Scientist: How does an antibody grip a surface where aromatic rings sit among small residues and acidic side chains that are costly to strip of water? That is the problem posed by the PpiC domain of the Xylella fastidiosa chaperone SurA.

The target is: ATEYHARHILVRITEKQKEAEAKAKIDTLRARIAGGADFQTVARESSEDANNSNQGGDLGWFPSDAFGADFGNHVKALADGNVSEPFRSAAGWHIVQRLG

The starting Fv is: VH: QVQLVESGGGVVRPGRSLRLSCAASGFTFSDYEMNWVRQAPGKGLEWVAYISALGSTKYYRDSVKGRFTISRDDSKNTLYLQMNSLRTEDTAVYYCARIRLPDSFSSHIMSGMDVWGLGTTVTVSS VL: DIVMTQSPLSLSVTPGEPASISCRSSQSLRFSRGPGFLDWYLQKPGHSPQLLIYLVSNRFSGVPDRFSGSGSGTEYTLKISRVEAEDVGVYYCMQSIQHPRTFGQGTKLEIK

Predicted starting complex, target first:
Amino acid sequence: ATEYHARHILVRITEKQKEAEAKAKIDTLRARIAGGADFQTVARESSEDANNSNQGGDLGWFPSDAFGADFGNHVKALADGNVSEPFRSAAGWHIVQRLG
Amino acid sequence: QVQLVESGGGVVRPGRSLRLSCAASGFTFSDYEMNWVRQAPGKGLEWVAYISALGSTKYYRDSVKGRFTISRDDSKNTLYLQMNSLRTEDTAVYYCARIRLPDSFSSHIMSGMDVWGLGTTVTVSS
Amino acid sequence: DIVMTQSPLSLSVTPGEPASISCRSSQSLRFSRGPGFLDWYLQKPGHSPQLLIYLVSNRFSGVPDRFSGSGSGTEYTLKISRVEAEDVGVYYCMQSIQHPRTFGQGTKLEIK
Repeated sequence: ATEYHARHILVRITEKQKEAEAKAKIDTLRARIAGGADFQTVARESSEDANNSNQGGDLGWFPSDAFGADFGNHVKALADGNVSEPFRSAAGWHIVQRLG
Repeated sequence: QVQLVESGGGVVRPGRSLRLSCAASGFTFSDYEMNWVRQAPGKGLEWVAYISALGSTKYYRDSVKGRFTISRDDSKNTLYLQMNSLRTEDTAVYYCARIRLPDSFSSHIMSGMDVWGLGTTVTVSS
Repeated sequence: DIVMTQSPLSLSVTPGEPASISCRSSQSLRFSRGPGFLDWYLQKPGHSPQLLIYLVSNRFSGVPDRFSGSGSGTEYTLKISRVEAEDVGVYYCMQSIQHPRTFGQGTKLEIK
């Protein structure tokens, strides 16, 4: 089975952070990264995936559908080192950076 | 209440078609990946097909590729299995099953089928 | 395809005694140091299957703590510390590391 290595930033949709607010937030984080901010630093400061935010958003090595095939497809589409545009999952809005 | 209810099973001759439906309620169907799993009389469980939440990724067991099509209509909260060119070995109870989503921020690894329907029986015989 | 082999295929247990079911895979169910992609299901007589354990050792909500899972690589075990009458049924392991997903043959657990 093919395995991938990636890190991500998550902005959740909650009662206090609805769709439009979450989208605006992830867009702001994406713009910071495009402007030169370090992905891991942005993840530590702002990612709402508590499981890995303190580790710079690291997801470790995983098969393509460990986080759902739709998430995996965003990782597969990236060259190593590249950062995705924001995309939606059931968990909220993501930015992902492929590492391997 | 989270629920999956299959329908569309029946008795058919080989070579015919059936369409199975799986009606979902009590949860946001569009967030979930889904499987069809079958069980021949007196036998074990056998995975049949998978569809991603967006519906863009589908996988099938080899013995049904080209004959079965999994699909979903999120506006109707319904999963489908179109079964063409049915064979006697397709005789089974067919279950739809929802793939578990992680709770909150704690994990994003999707594993386990946490909700199953009651099953619908397909009998293919001469 | 990954072949999943369960043993024993049938098990008869005195109430209150432990039970152990093994599941062996034809290939590793984990990447490098990642989690094992192995789930356990119980199908009680006349019912649909139900999830017991996901990712080797995580008990699904509502599953009693007398159920535990362990293992790595190609060898996995489901243990029931004290079997109760409600535990009767057929237990299946399933790998979720790749498609096609594959189940073991099942282990029928009965009460003596």

Colleague: Every structure and outcome here is a computed prediction, not a measurement. Numbering is sequential along each chain; H: and L: mark the antibody's heavy and light chains, and unprefixed residues are the target's.

Scientist: Is H:M110Q + L:R101P harmful or helpful?

Colleague: Probably harmful, by prediction. In CDR-H3, H:Gln110 keeps methionine's backbone hydrogen bond to Ala66 but no longer rests against Gly68. In CDR-L3, proline removes the salt bridge to Asp65. Either loss could matter.

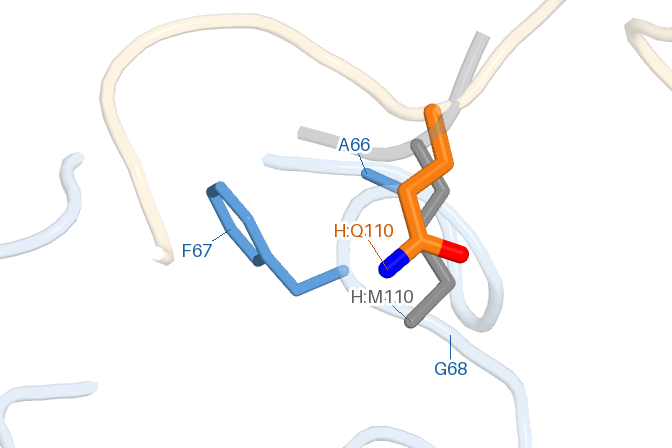
H:M110Q beside Ala66, Phe67 and Gly68, with the old side chain gray, the new one orange and target residues blue. In every panel, a dashed line is a polar contact in that particular model; the description keeps to bonds found in a majority of the models.

Scientist: Is H:E33H + H:S56Y + L:F37I deleterious to binding?

Colleague: Yes, severely so in the predictions. Originally, H:Glu33 hydrogen-bonds to the Ala69 backbone, H:Ser56 grazes Asp70 and Asn73, and L:Phe37 covers Pro63 and Ala66. The mutant cannot be placed reliably, so the cause stays open.

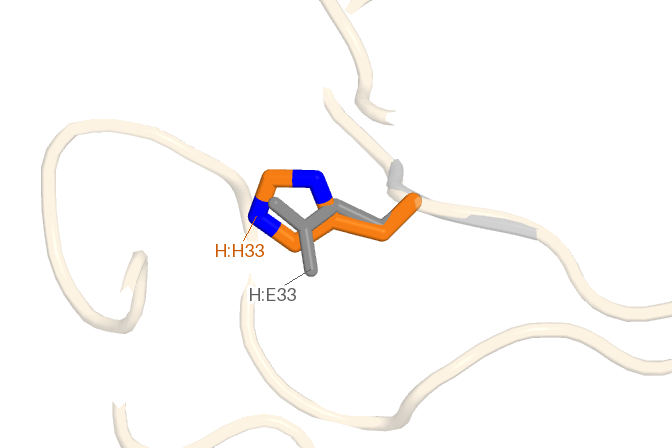
H:E33H, with the old binder overlaid on the new pose and no target residue close enough to draw.

Scientist: Would H:S56E + L:G34Y outcompete the starting design?

Colleague: Yes, it is predicted to, and it becomes the working design. The contacts don't explain why. H:Glu56 in CDR-H2 brings a negative charge near Asp70, normally unfavorable, and L:Tyr34 in CDR-L1, like the glycine, makes no lasting contact.

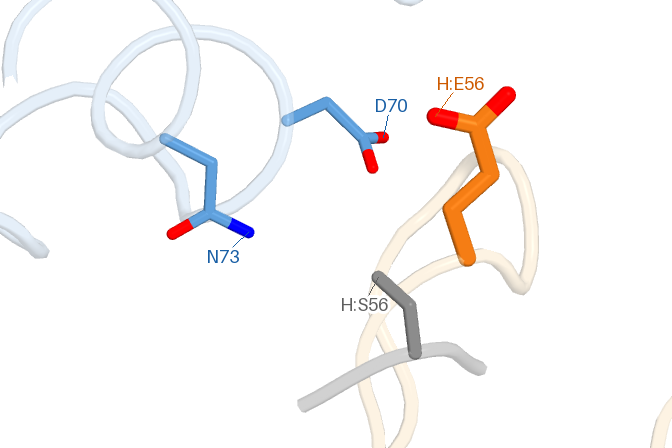
H:S56E near Asp70 and Asn73.

Scientist: Is H:L54G + H:T57S + L:F31G a poorer binder than the working design?

Colleague: No, it is modelled as equivalent, and ties aren't carried forward. H:Gly54 loses leucine's packing but keeps the backbone bond to Asp70, and H:Ser57 still bonds to Asn73. Removing the L:Phe31 ring uncovers Ala1, Phe62 and Pro63, perhaps offset by a new bond from L:Ser32 to Glu3.

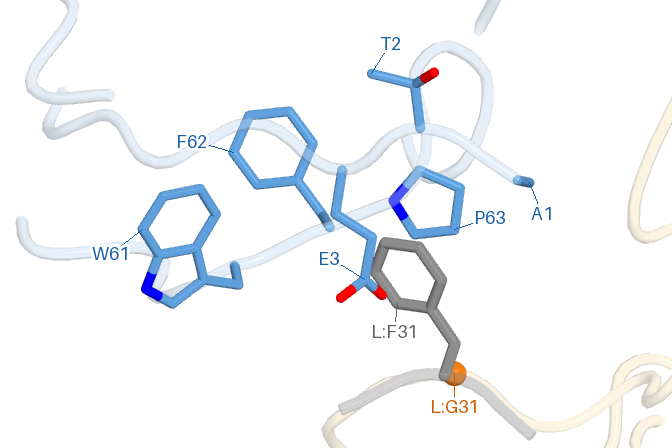
L:F31G beside Ala1, Glu3, Phe62 and Pro63.

Scientist: Rate H:E33F + H:L54H + H:I109V: helps, hurts, or neutral?

Colleague: It hurts predicted binding greatly, leaving no trustworthy pose. H:Leu54 previously lies against Asp70 and Arg88, and H:Ile109 against Ala66. Phenylalanine cannot reproduce the H:Glu33 bond to Ala69. Both collapses put a ring at this CDR-H1 position, suggesting crowding, though neither isolates it.

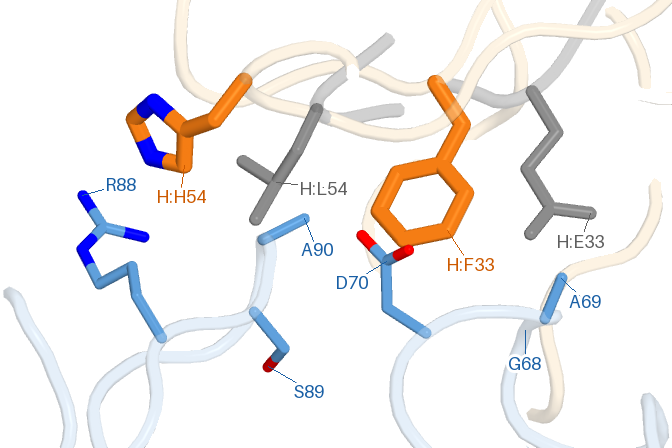
H:E33F + H:L54H near Gly68, Ala69, Asp70 and Arg88.

Scientist: Is H:E56D + H:M110Q harmful or helpful?

Colleague: Neither, the model suggests. The shorter H:Asp56 avoids the close approach to Asp70, while H:Gln110 keeps the Ala66 bond and trades Gly68 packing for a hydrogen bond to the Phe67 backbone.

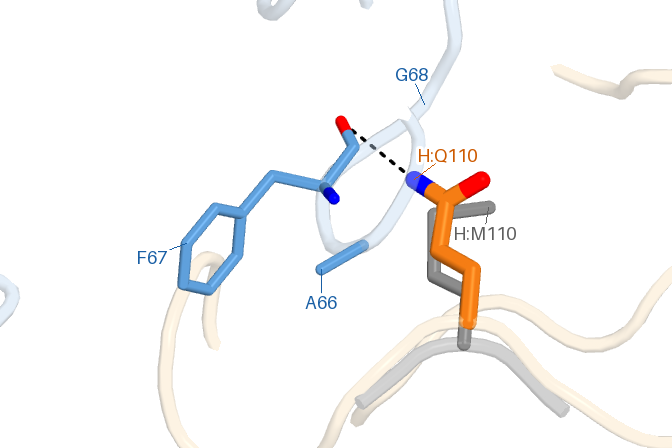
H:M110Q with Ala66, Phe67 and Gly68.

Scientist: Is H:D31I + H:M110L deleterious?

Colleague: Yes, slightly, as computed. H:Ile31 in CDR-H1 meets Ala90 more fully than aspartate does. Branched H:Leu110 holds Ala66 and Phe67 but loses Gly68. Glutamine loses that too in the preceding tie, so the cause is unclear.

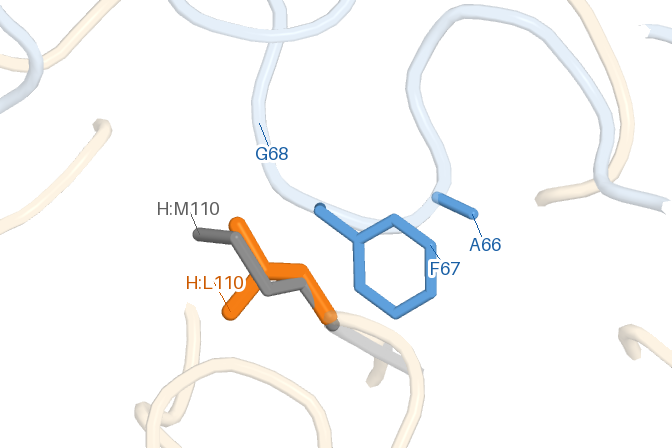
H:M110L against Ala66, Phe67 and Gly68.

Scientist: Would H:M110D outcompete the working design?

Colleague: No, it is expected to lose. The Ala66 bond survives, but packing against Phe67 and Gly68 goes, as does the H:Glu33 bond to Ala69. A short, charged side chain plausibly pays too much to shed water beside Phe67.

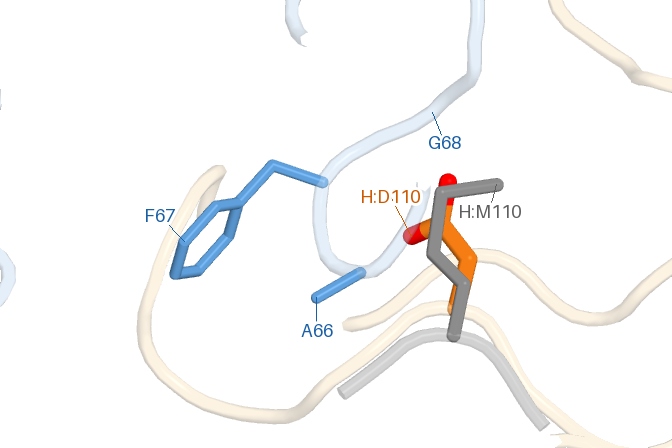
H:M110D near Ala66, Phe67 and Gly68.

Scientist: Is H:M110Q alone a poorer binder?

Colleague: No, its predicted binding is equivalent. Here glutamine also keeps only the Ala66 bond, so aspartate's penalty may reflect charge more than lost packing. Suspicion in the first mutant now falls on L:R101P, although the background differs.

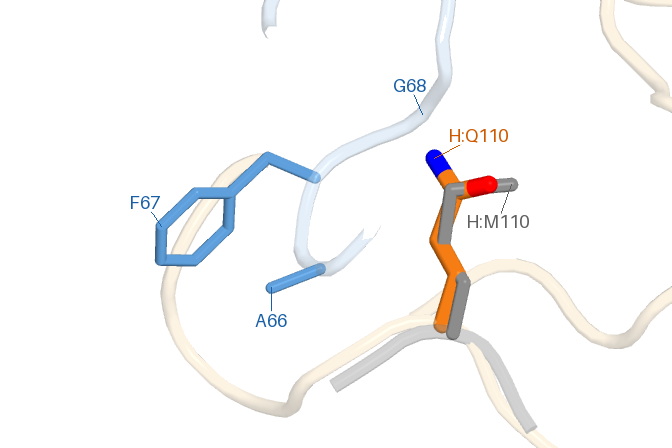
H:M110Q alongside Ala66, Phe67 and Gly68.

Scientist: How does H:M110P + L:F31M rate?

Colleague: It hurts in the model. Proline, which constrains the backbone and lacks an amide hydrogen, loses the Ala66 bond. L:Met31 keeps most of phenylalanine's contacts, exchanging Phe62 for Thr2. Proline is my suspect, but its effect isn't isolated.

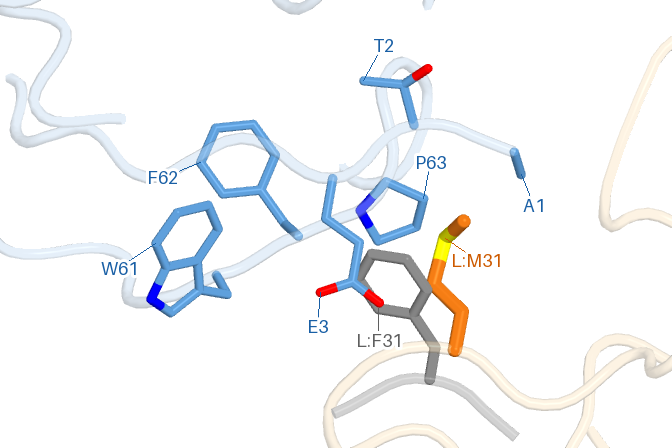
L:F31M near Ala1, Thr2, Glu3, Phe62 and Pro63.

Scientist: Is H:A53R harmful or helpful?

Colleague: Neither, by prediction. This CDR-H2 alanine only brushes Asp70 and Ala90. Arginine reaches the Arg88 backbone with a hydrogen bond, but H:Leu54 loses its packing there, possibly an even trade.

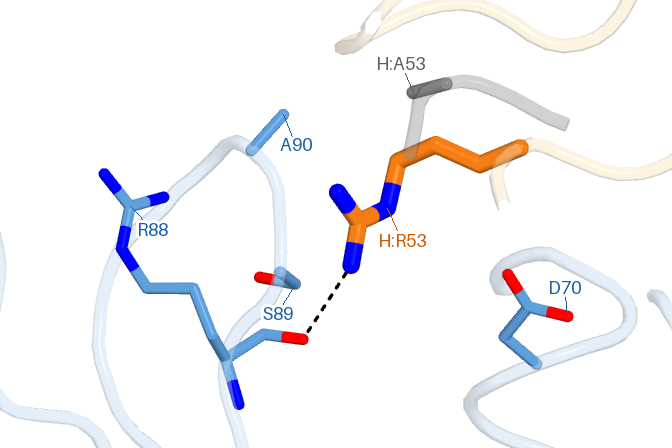
H:A53R among Asp70, Arg88, Ser89 and Ala90.

Scientist: Is H:H108N deleterious?

Colleague: No, it is predicted to be slightly advantageous, and joins the working design. This CDR-H3 histidine has no stable contact by now, and the smaller asparagine just skims Ala66 and Phe67. L:Arg33 gains a bond to the Trp61 backbone, so the benefit may be indirect.

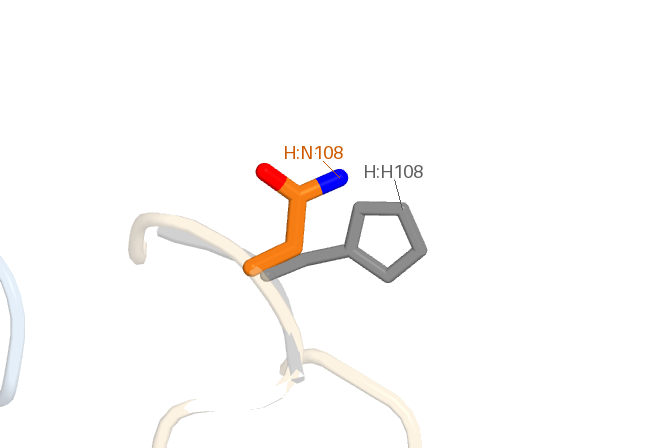
H:H108N, with no target residue near enough to show.

Scientist: Would H:E33Q + H:F105R outcompete that design?

Colleague: Plausibly not; they are modelled as evenly matched. H:Gln33 loses the Ala69 bond, and arginine abandons the patch of His8, Phe67, Phe71, Ala91 and His94 that H:Phe105 occupies. The pose shifts and gains packing on Ala90, which may compensate.

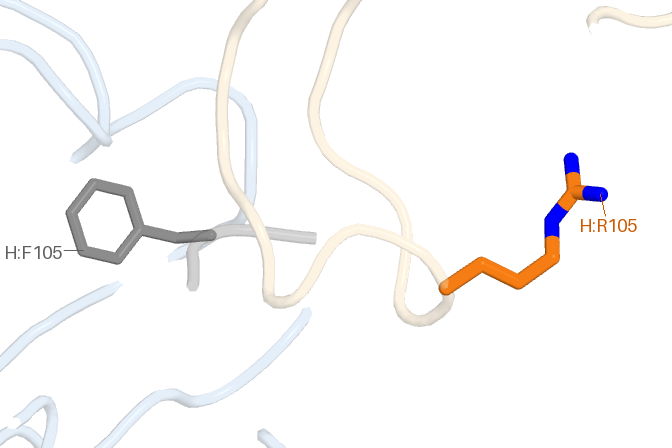
H:F105R, with the old binder superimposed on the new pose and no target residue within drawing range.

Scientist: Is the H:S104E mutant a poorer binder?

Colleague: No, computed binding is similar. Serine's hydrogen bond to Asn51 goes, and glutamate only grazes Arg12 and Asn51. That bond seems dispensable, or balanced by new packing on Ala90 and Phe67.

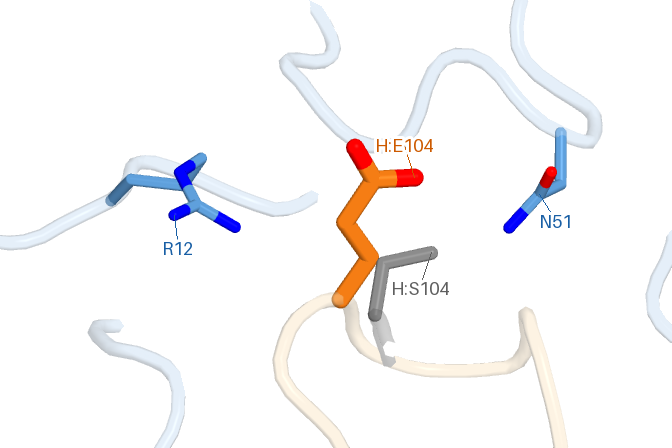
H:S104E near Arg12 and Asn51.

Scientist: Rate H:L54W + H:F105S + H:S106Y.

Colleague: It probably hurts predicted binding. H:Trp54 keeps Asp70 but swaps Arg88 and Ser89 for His74. H:Ser105 leaves the aromatic patch empty, and bulky H:Tyr106 loses serine's bonds to Asp49, Asn51 and Asn52. Losing both CDR-H3 holds together may be too much.

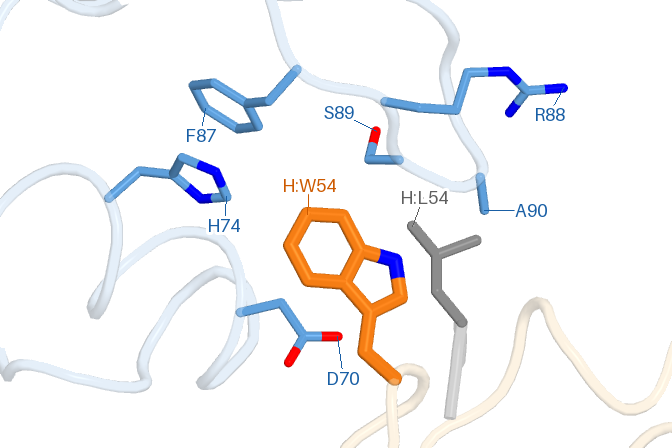
H:L54W near Asp70, His74, Arg88 and Ser89.

Scientist: Is H:I109G harmful or helpful?

Colleague: Neither, as modelled. Glycine gives up isoleucine's packing on Ala66, but L:Phe37 now touches that residue, perhaps standing in.

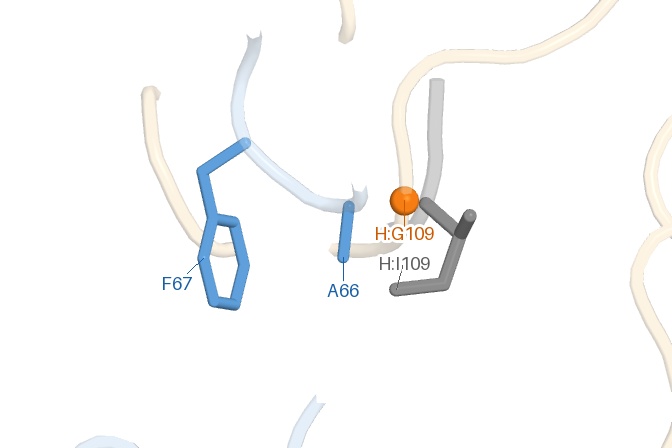
H:I109G beside Ala66 and Phe67.

Scientist: Is H:S106G + L:R101Y deleterious?

Colleague: No, the prediction is neutral. Glycine drops serine's hydrogen bonds yet stays near the same residues. L:Arg101 scarcely reaches Asp65 in this working design, so tyrosine's lack of contact may cost little, and H:Tyr59 picks up a bond to Asp65.

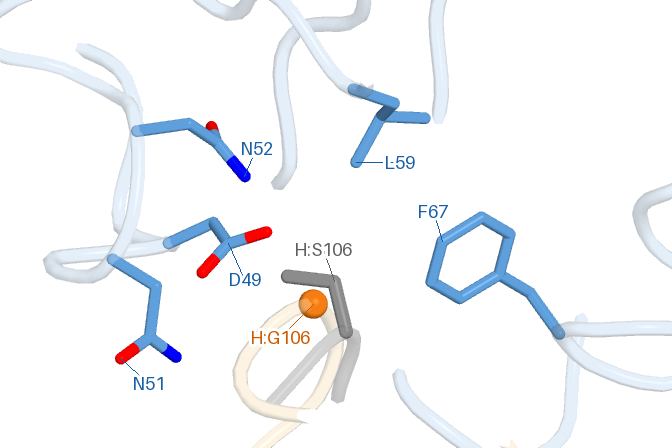
H:S106G near Asp49, Asn51, Asn52 and Phe67.

Scientist: Would H:I99V + L:L29Y + L:F31Y outcompete the working design?

Colleague: Yes, it is predicted to, and all three substitutions stay. Where leucine makes no lasting contact, L:Tyr29 lies against Ala1 and hydrogen-bonds to its backbone. L:Tyr31 keeps Glu3 and Pro63 but releases Ala1, Thr2 and Phe62. Neither H:Ile99 nor H:Val99 engages the target. L:Tyr29, offering both ring and hydroxyl, is a plausible contributor, but no mutant isolates it.

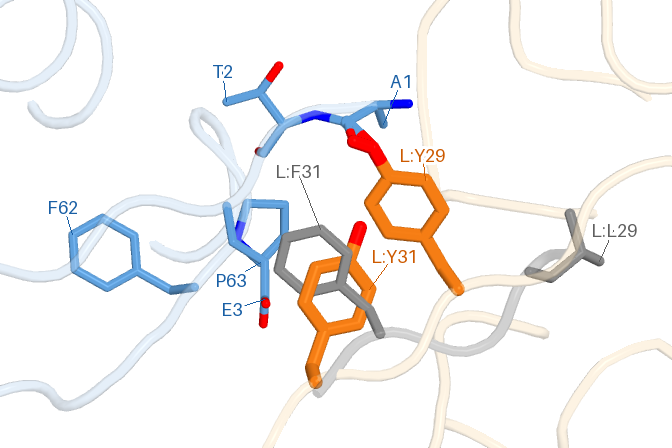
L:F31Y + L:L29Y near Ala1, Thr2, Glu3, Phe62 and Pro63.

Scientist: Which design comes out best overall?

Colleague: That one, predicted to bind far better than the start. It carries H:S56E + H:I99V + H:H108N + L:L29Y + L:F31Y + L:G34Y.

Its sequence is: VH: QVQLVESGGGVVRPGRSLRLSCAASGFTFSDYEMNWVRQAPGKGLEWVAYISALGETKYYRDSVKGRFTISRDDSKNTLYLQMNSLRTEDTAVYYCARVRLPDSFSSNIMSGMDVWGLGTTVTVSS VL: DIVMTQSPLSLSVTPGEPASISCRSSQSYRYSRYPGFLDWYLQKPGHSPQLLIYLVSNRFSGVPDRFSGSGSGTEYTLKISRVEAEDVGVYYCMQSIQHPRTFGQGTKLEIK

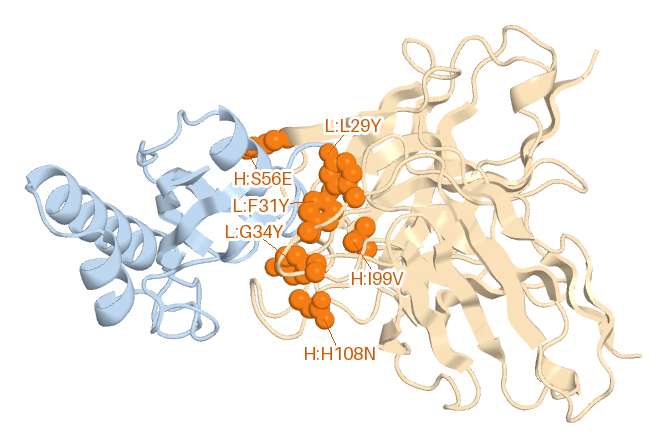
The final complex, with the target pale blue, the binder pale orange and side chains changed from the start as orange spheres.

Scientist: So what does this target want from a binder?

Colleague: The predictions favor hydrogen bonds along the stretch from Ala66 to Asn73: the H:Met110 backbone to Ala66, H:Glu33 to Ala69, H:Ser52 and the following backbone to Asp70, and a small hydroxyl residue at H:57 to Asn73. Position H:110 suits a long, uncharged side chain, methionine or glutamine.

Around that core, the favored design sets H:Phe105 on the aromatic patch, H:Ser106 by Asp49 and Asn52, L:Arg101 against Asp65, and CDR-L1 tyrosines over Ala1, Glu3 and Pro63. Several contacts, even the H:Glu33 bond, appear exchangeable when others form.

The predictions disfavor aspartate at H:110. Less certainly, since these come from combined substitutions, they argue against rings at H:33, proline at H:110 or L:101, and giving up the H:Phe105 and H:Ser106 contacts together.